Designing a minibinder against a VapC family toxin

A surface that mixes hydrophobic side chains, exposed backbone and charged groups poses a chemical problem: a binder has to cover the nonpolar parts while leaving the polar groups either paired or in water. The site considered here, on a VapC family toxin of a type II toxin-antitoxin system from an unclassified Methylosinus, presented such a mixture across its helices and loops.

Target sequence: MILDTHVVLWWMLGEPRLPPEAVETIAKQPALFVSVASVWEFEIKSASGRLPGNIDFLEAVAALRCELLSIDAEDAVVAARLPPHHGDPFDRMIIAQARHRDLTIATHDRAFDRYATPILCV

Starting sequence of the 94-residue minibinder: SELREEAMEYYKHILKAQKNFRKNIKKLFKELAKEDDPKKRQEILKKIAKLNRSFMGKYKYHMDLIDDLMKKMSPKERKELKKEMKEYKKKFFQ

Structure prediction before any mutation:
């Protein structure tokens, strides 16, 4: 299962948009993945002052033993060629990496359904 | 108004609970990071899930009380309350 950026962040913050059922389902997964694109998106938000300064995204990813997915050339090509249902380049990268690896995406965004990849909607 | 003040007291309780949640979840993630035994890791993950469920239960309970109070307010009072809550949260987590 690949986690989008907001799922990890909301878990750490106690954000009400992340229901307890989603947390329990994610915790039972045999393998968790996080894209380097999510690390990049988090660091952009942190640098702009939009996040509390005491969140360590990479520490949480490491504690969960998530595999960090590097972005390769094929991922970039697939992301660029996705149908235009979603414009955010970070989300498009997560979708591309999930499709290429047959991974379910944990996400709050129903727009991910349009890409014919399994989702855990939070 | 008395309704607005009561709603703010419930909201302050939620924020204190959220702050405690963030502190406790951070400690549990640090424990999880150090643990290699699969059985013990699963026990820590269960503690994390329980902490999340307990906090979300408190959040929902107090937000439902605030919503009930807002039903007794004018549209102007509701708008002012939402603004006050937003400003308080921003300062509280500064």
């Amino acid at each position: 299962m690949i986690l989008d950026t907001h799922v990890v962040l909301w878990w750490m913050l106690g954000e009400p948009r992340l229901p307890p059922e989603a947390v329990e389902t994610i915790a039972k997964q045999p393998a968790l993945f996080v894209s380097v694109a999510s690390v990049w998106e988090f660091e952009i938000k942190s640098a702009s002052g939009r996040l509390p300064g005491n969140i360590d995204f990479l520490e949480a990813v490491a504690a969960l033993r998530c595999e960090l997915l590097s972005i390769d050339a094929e991922d970039a090509v697939v992301a660029a060629r996705l149908p235009p249902h979603h414009g955010d380049p970070f989300d498009r990268m997560i979708i591309a990496q999930a499709r290429h690896r047959d991974l379910t995406i944990a996400t709050h965004d129903r727009a991910f359904d349009r890409y014919a990849t399994p989702i855990l909607c939070v | 108004s008395e309704l607005r003040e009561e709603a703010m007291e419930y909201y302050k309780h939620i924020l204190k609970a959220q702050k405690n949640f963030r502190k406790n979840i951070k400690k549990l993630f640090k424990e999880l990071a150090k643990e290699d035994d699969p059985k013990k890791r699963q026990e820590i993950l269960k503690k994390i899930a329980k902490l999340n469920r307990s906090f979300m239960g408190k959040y929902k309970y107090h937000m439902d009380l605030i919503d009930d109070l807002m039903k007794k307010m004018s549209p102007k009072e509701r708008k002012e309350l939402k603004k006050e809550m937003k400003e308080y949260k921003k300062k509280f987590f500064q």

All structures and outcomes described here were computational predictions, and none was tested by experiment.

In the starting complex, helix 1 of the binder lay against target residues W11 to G14 and reached the target's A60, A63 and L64. The binder loop that followed passed target R65, and helix 2 ran back across target W11, V23, E24, P20 and P16. Each design was made from the best sequence so far, called the parent sequence, and compared with it.

1. D36E, in the binder's loop, was strongly disfavored by the calculation. D36 had formed a salt bridge with target R65, whereas the mutant could not be placed reliably on the target. Glutamate keeps the charge but adds a methylene group, so the result suggested that the position of the carboxylate, or aspartate's effect on the shape of the loop, mattered.

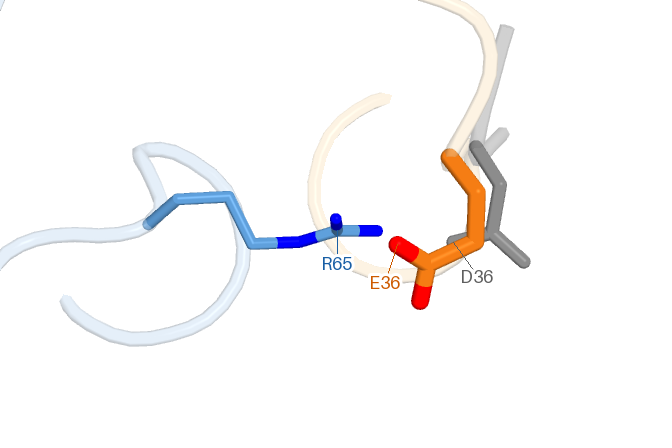
D36E, laid onto the parent's pose, beside target R65, with the old side chain in gray, the new one in orange and target residues in blue. In every panel, a dashed line is a polar contact in that particular model; the text goes by what most predictions agree on, which may be fewer bonds.

2. I25M, in helix 1, left predicted binding about the same. Isoleucine had rested against target M12, and methionine met target W11 instead. Binder K26 gained a hydrogen bond to the backbone of target N54 and binder M56 reached target E15, while binder F29 lost target A63. The rearrangement brought no clear advantage, and I25 stayed.

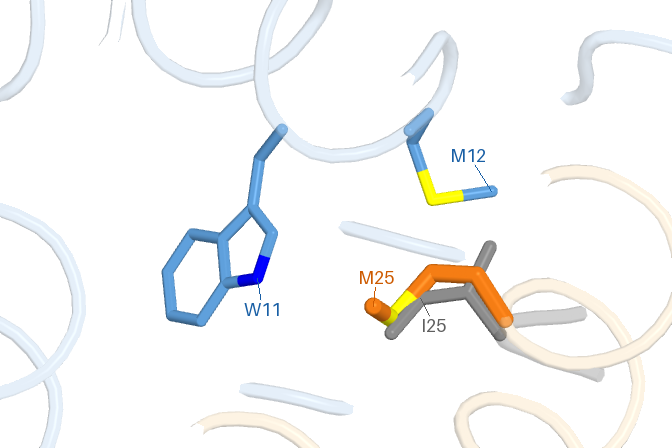
I25M with target residues W11 and M12.

3. With L32S, near the end of helix 1, predicted binding was much weaker. Leucine had covered target A63 and L64, and the serine design had no dependable binding mode. A small hydroxyl side chain was probably a poor cover for these nonpolar residues.

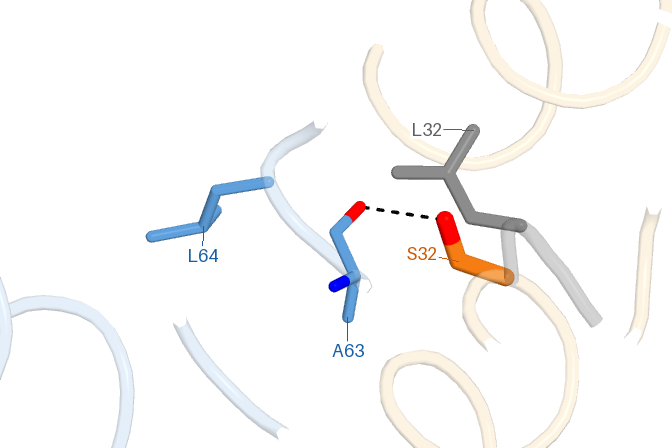
L32S beside target A63 and L64.

4. R53Y, in helix 2, was expected to reduce affinity. Arginine had lain against target P20 and formed a salt bridge with target E24. Tyrosine removed the charge, but the placement of this design was too uncertain for contacts to explain the result. The starting sequence remained the parent.

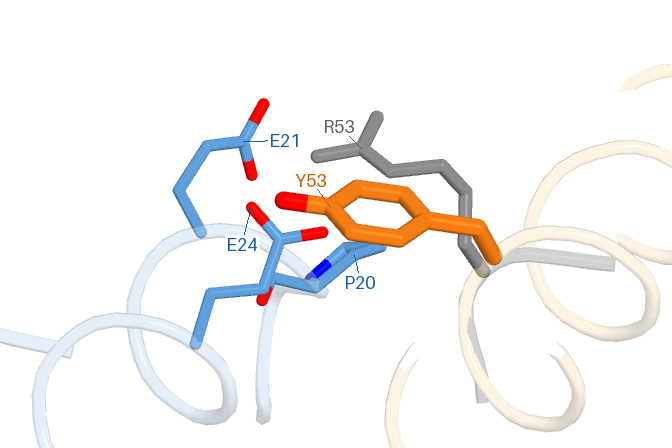
R53Y, overlaid on the parent's pose, with target P20, E21 and E24.

5. The calculation strongly disfavored R22Y, in helix 1. R22 had both leaned on target L13 and hydrogen-bonded to its backbone. No trustworthy pose emerged with tyrosine, whose rigid ring may have been unable to bring a donor to that backbone as a flexible side chain could.

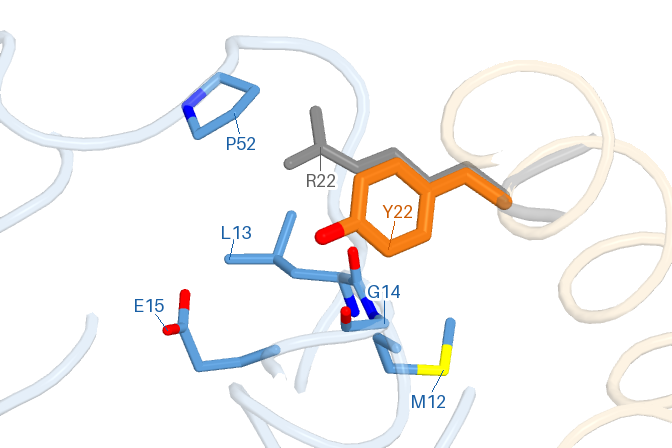
R22Y, laid onto the parent's pose, with target M12, L13, G14, E15 and P52.

6. I48M, in helix 2, was expected to enhance affinity greatly. Both side chains packed against target W11, but in the mutant binder I25 also reached that tryptophan, while binder F29 lost contact with target A63. Methionine is unbranched and flexible, with a polarizable sulfur that suits aromatic rings, so it plausibly allowed a closer fit around the indole. This design became the parent sequence.

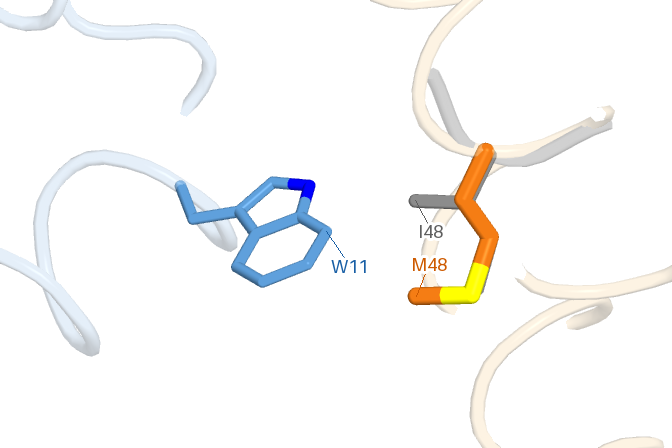
I48M next to target W11.

7. D36F, in the loop, made predicted binding far weaker. Phenylalanine could not reproduce aspartate's salt bridge to target R65, and the binder's position became uncertain. Together with D36E, this suggested that the loop needed a side chain that was both short and acidic.

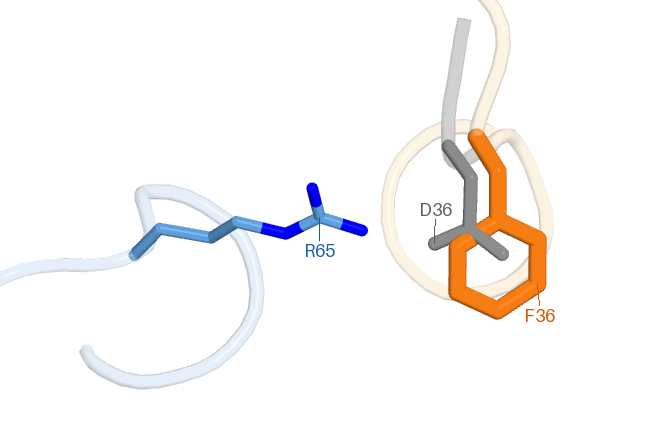
D36F, superimposed on the parent's pose, near target R65.

8. L32F, in helix 1, was expected to reduce affinity sharply. Leucine's packing against target A63 and L64 gave way to a complex that could not be modelled with confidence. Since phenylalanine is also hydrophobic, the likely difficulty was the size and flat shape of its ring.

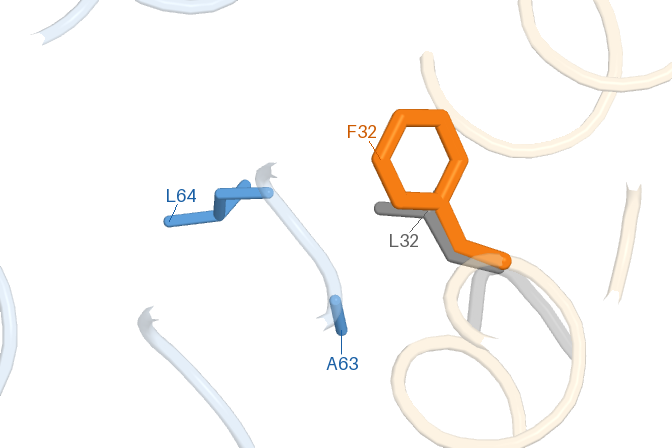
L32F, laid onto the parent's pose, with target A63 and L64.

9. R41Q, in helix 2, was heavily disfavored by the calculation. R41 had sat close to the like charge of target R65, but it had also packed against that residue and hydrogen-bonded to the backbone of target A63. The glutamine design had no well-defined pose. Arginine's reach and hydrogen bonding were apparently worth more than any relief from charge repulsion.

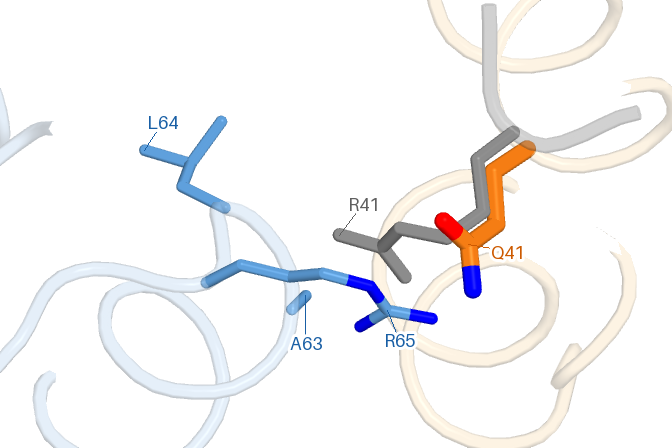
R41Q with target A63, L64 and R65.

10. Predicted binding was essentially unchanged by R22Q, in helix 1. Glutamine preserved both the packing against target L13 and the hydrogen bond to its backbone, although a salt bridge between binder K89 and target E15 disappeared. Considered alongside R22Y, this implied that position 22 needed a flexible donor more than a positive charge. The parent sequence kept R22.

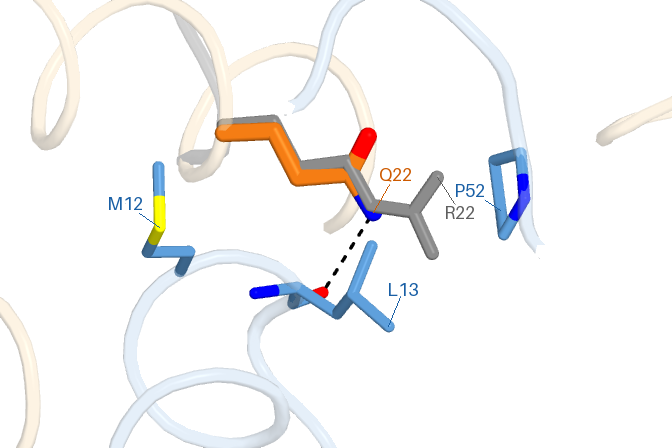
R22Q beside target M12, L13 and P52.

11. For L32N, in helix 1, predicted binding was much weaker. Asparagine is close to leucine in size, but it offered a polar amide where leucine had met target A63 and L64, and no reliable complex resulted. The serine, phenylalanine and asparagine designs together pointed to a need for both leucine's shape and its nonpolar character.

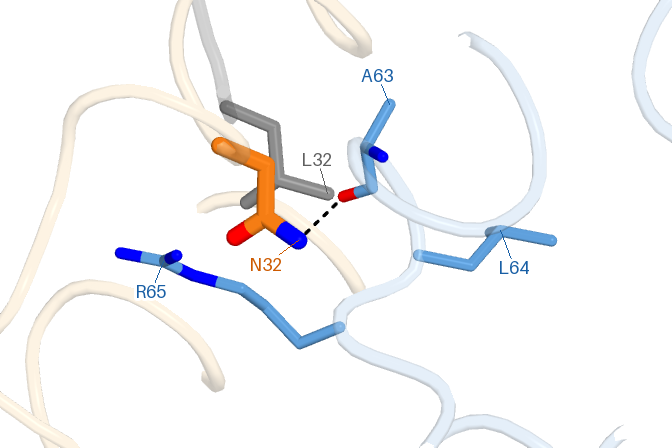
L32N with target A63, L64 and R65.

12. R53L, in helix 2, was disfavored by the calculation. Leucine maintained the contact with target P20 but gave up the salt bridges that arginine made, in this parent sequence, to target E21 and E24. Binder F29 also lost target M12, and binder M56 lost target G14. Nonpolar packing alone seemed insufficient beside these glutamates.

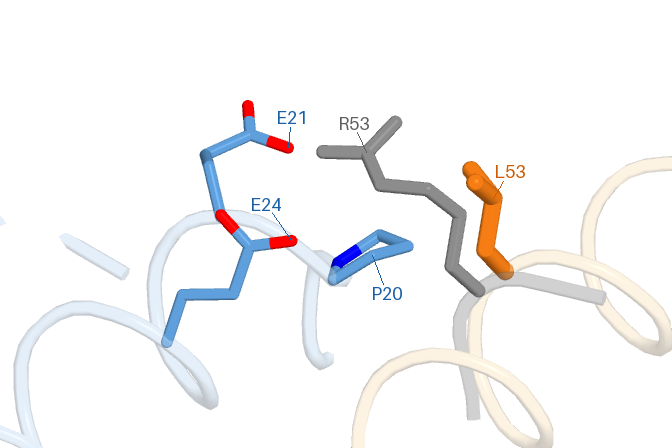
R53L near target P20, E21 and E24.

13. A49V, in helix 2, gave stronger predicted binding. Alanine had only grazed target V23 and E24, whereas valine packed against E24. Its extra methyl groups probably filled space beside the aliphatic part of the glutamate, outweighing the loss of the salt bridge between binder R53 and target E21. The mutation was carried forward, making I48M/A49V the parent sequence.

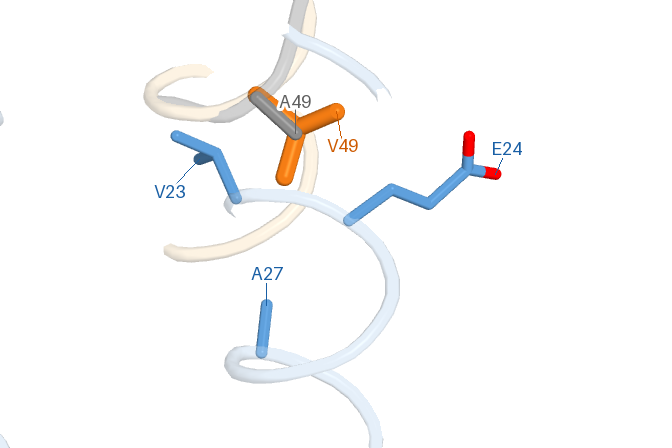
A49V with target V23, E24 and A27.

14. K26L, in helix 1, was expected to have little effect on affinity. Lysine had made only marginal contact with target N54, and leucine found no consistent partner. A position at the margin of the interface presumably offered little for a hydrophobic group to bury. The mutation was not retained.

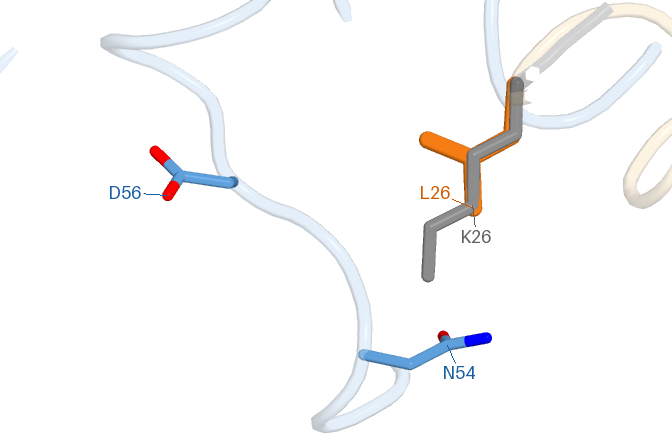
K26L beside target N54 and D56.

15. R53Y, now made in the I48M/A49V parent sequence, was favored by the calculation. Tyrosine kept the contact with target P20, added packing against target E21, and replaced the salt bridge to target E24 with a hydrogen bond. Elsewhere on helix 2, binder L45 reached target A27, binder V49 met target V23, and binder N52 hydrogen-bonded to target W11, while binder F55 and M56 lost target G14. The same mutation had been disfavored in design 4, so its effect depended on the surrounding sequence. M48, V49 or both may have seated the helix in a way that accommodated the ring, but no design separated their roles. I48M/A49V/R53Y became the parent sequence.

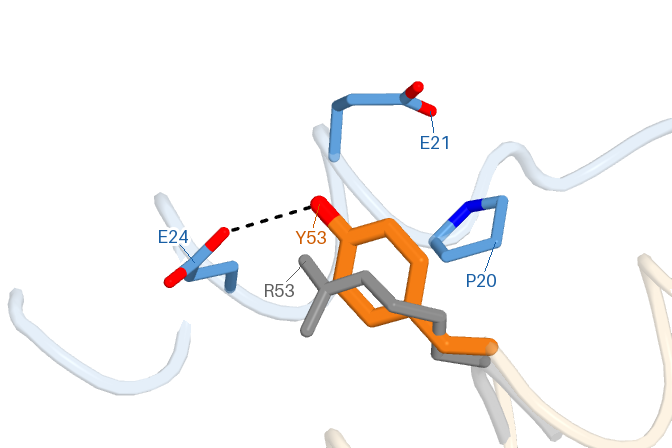
R53Y with target P20, E21 and E24.

16. I25Y, in helix 1, was expected to reduce affinity greatly. Isoleucine had packed against target W11 and M12; tyrosine instead hydrogen-bonded to the W11 backbone and lay on target L13 and G14, and the binder shifted. New contacts joined binder F29, L45 and N52 to target A63, W11 and G14, respectively. However, binder Q18 lost its hydrogen bonds to the backbone of target L13 and G14, and binder F21 came off L13. The bulky ring seemed to have displaced its neighbors from that stretch of the target.

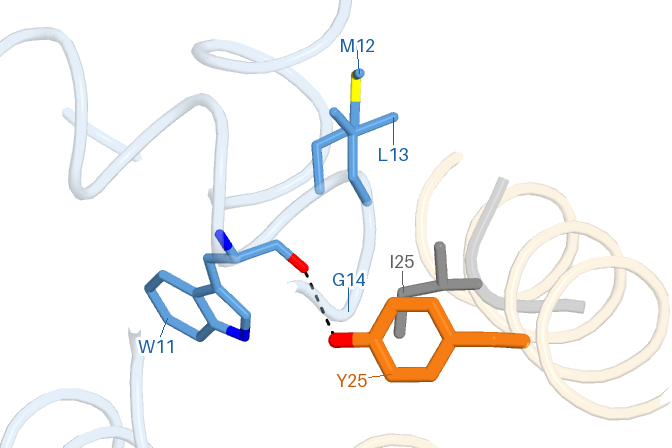
I25Y among target W11, M12, L13 and G14.

17. Predicted binding was weaker with F29W, in helix 1. Tryptophan retained phenylalanine's contacts with target W11, M12, A60 and L64 and added target A63, but binder I25 no longer reached W11. The larger ring may have crowded a hydrophobic cluster that was already well filled, so touching more of the target did not mean fitting it better.

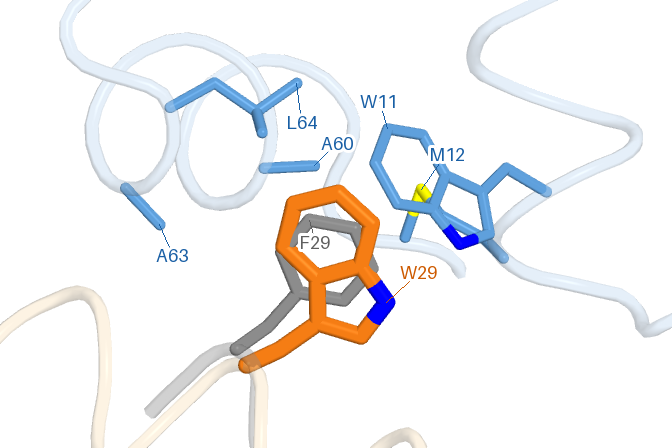
F29W with target W11, M12, A60, A63 and L64.

18. The calculation disfavored Y53V, in helix 2. Valine still touched target P20, but lacked tyrosine's packing against target E21 and its hydrogen bond to target E24. As with leucine here, a purely aliphatic side chain appeared to serve the proline while offering nothing to the acidic residues beside it.

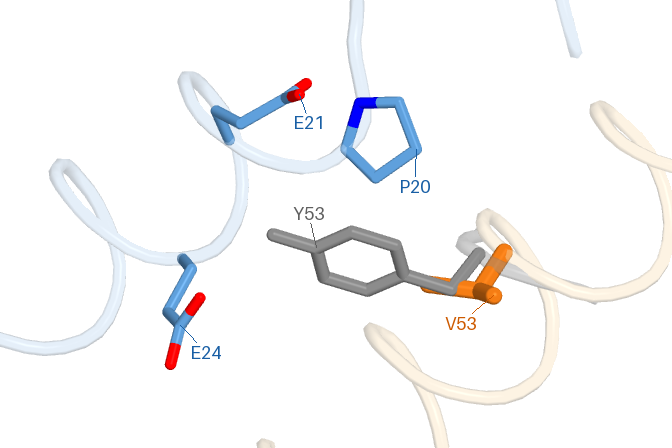
Y53V beside target P20, E21 and E24.

The best sequence overall was design 15, carrying I48M/A49V/R53Y. Its predicted binding was much stronger than that of the starting sequence, and its interface was modelled with confidence.

Final sequence: SELREEAMEYYKHILKAQKNFRKNIKKLFKELAKEDDPKKRQEILKKMVKLNYSFMGKYKYHMDLIDDLMKKMSPKERKELKKEMKEYKKKFFQ

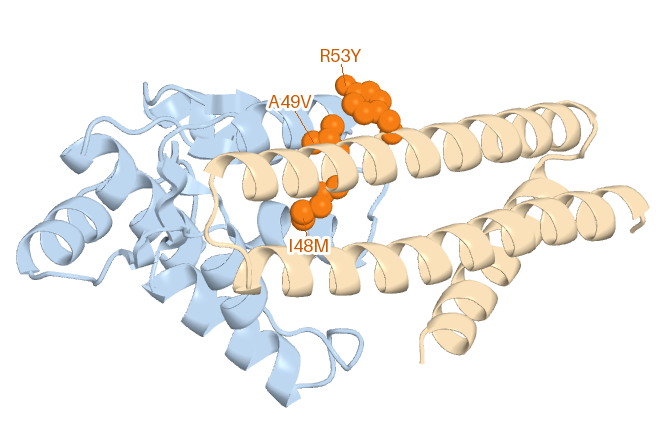
The whole final complex, with the target in pale blue, the binder in pale orange and the side chains changed by I48M/A49V/R53Y as orange spheres.

Taken together, the predictions favored a binder with closely fitted nonpolar side chains over target W11, M12, A60, A63 and L64. On the binder, that meant methionine at 48, phenylalanine at 29, leucine at 32 and isoleucine at 25, where methionine was comparable in the starting background. Larger rings at 25, 29 and 32 were disfavored, as were polar residues at 32.

Around that patch, the predictions favored polar groups of suitable reach. Binder position 22 accepted a flexible donor, arginine or glutamine, for the backbone of target L13, but not tyrosine. Binder Q18 and F21 engaged the same region, although neither was mutated. Near target A63 and R65, the preferred binder residues were aspartate at 36 and arginine at 41, and even the mild replacements D36E and R41Q were changes to avoid.

Facing target P20 to E24, the predictions favored valine over alanine at binder position 49, and at 53 a side chain that could both cover the proline and offer a polar partner to E24. Arginine supplied that combination, tyrosine was preferred once M48 and V49 were present, and the purely aliphatic leucine and valine were disfavored.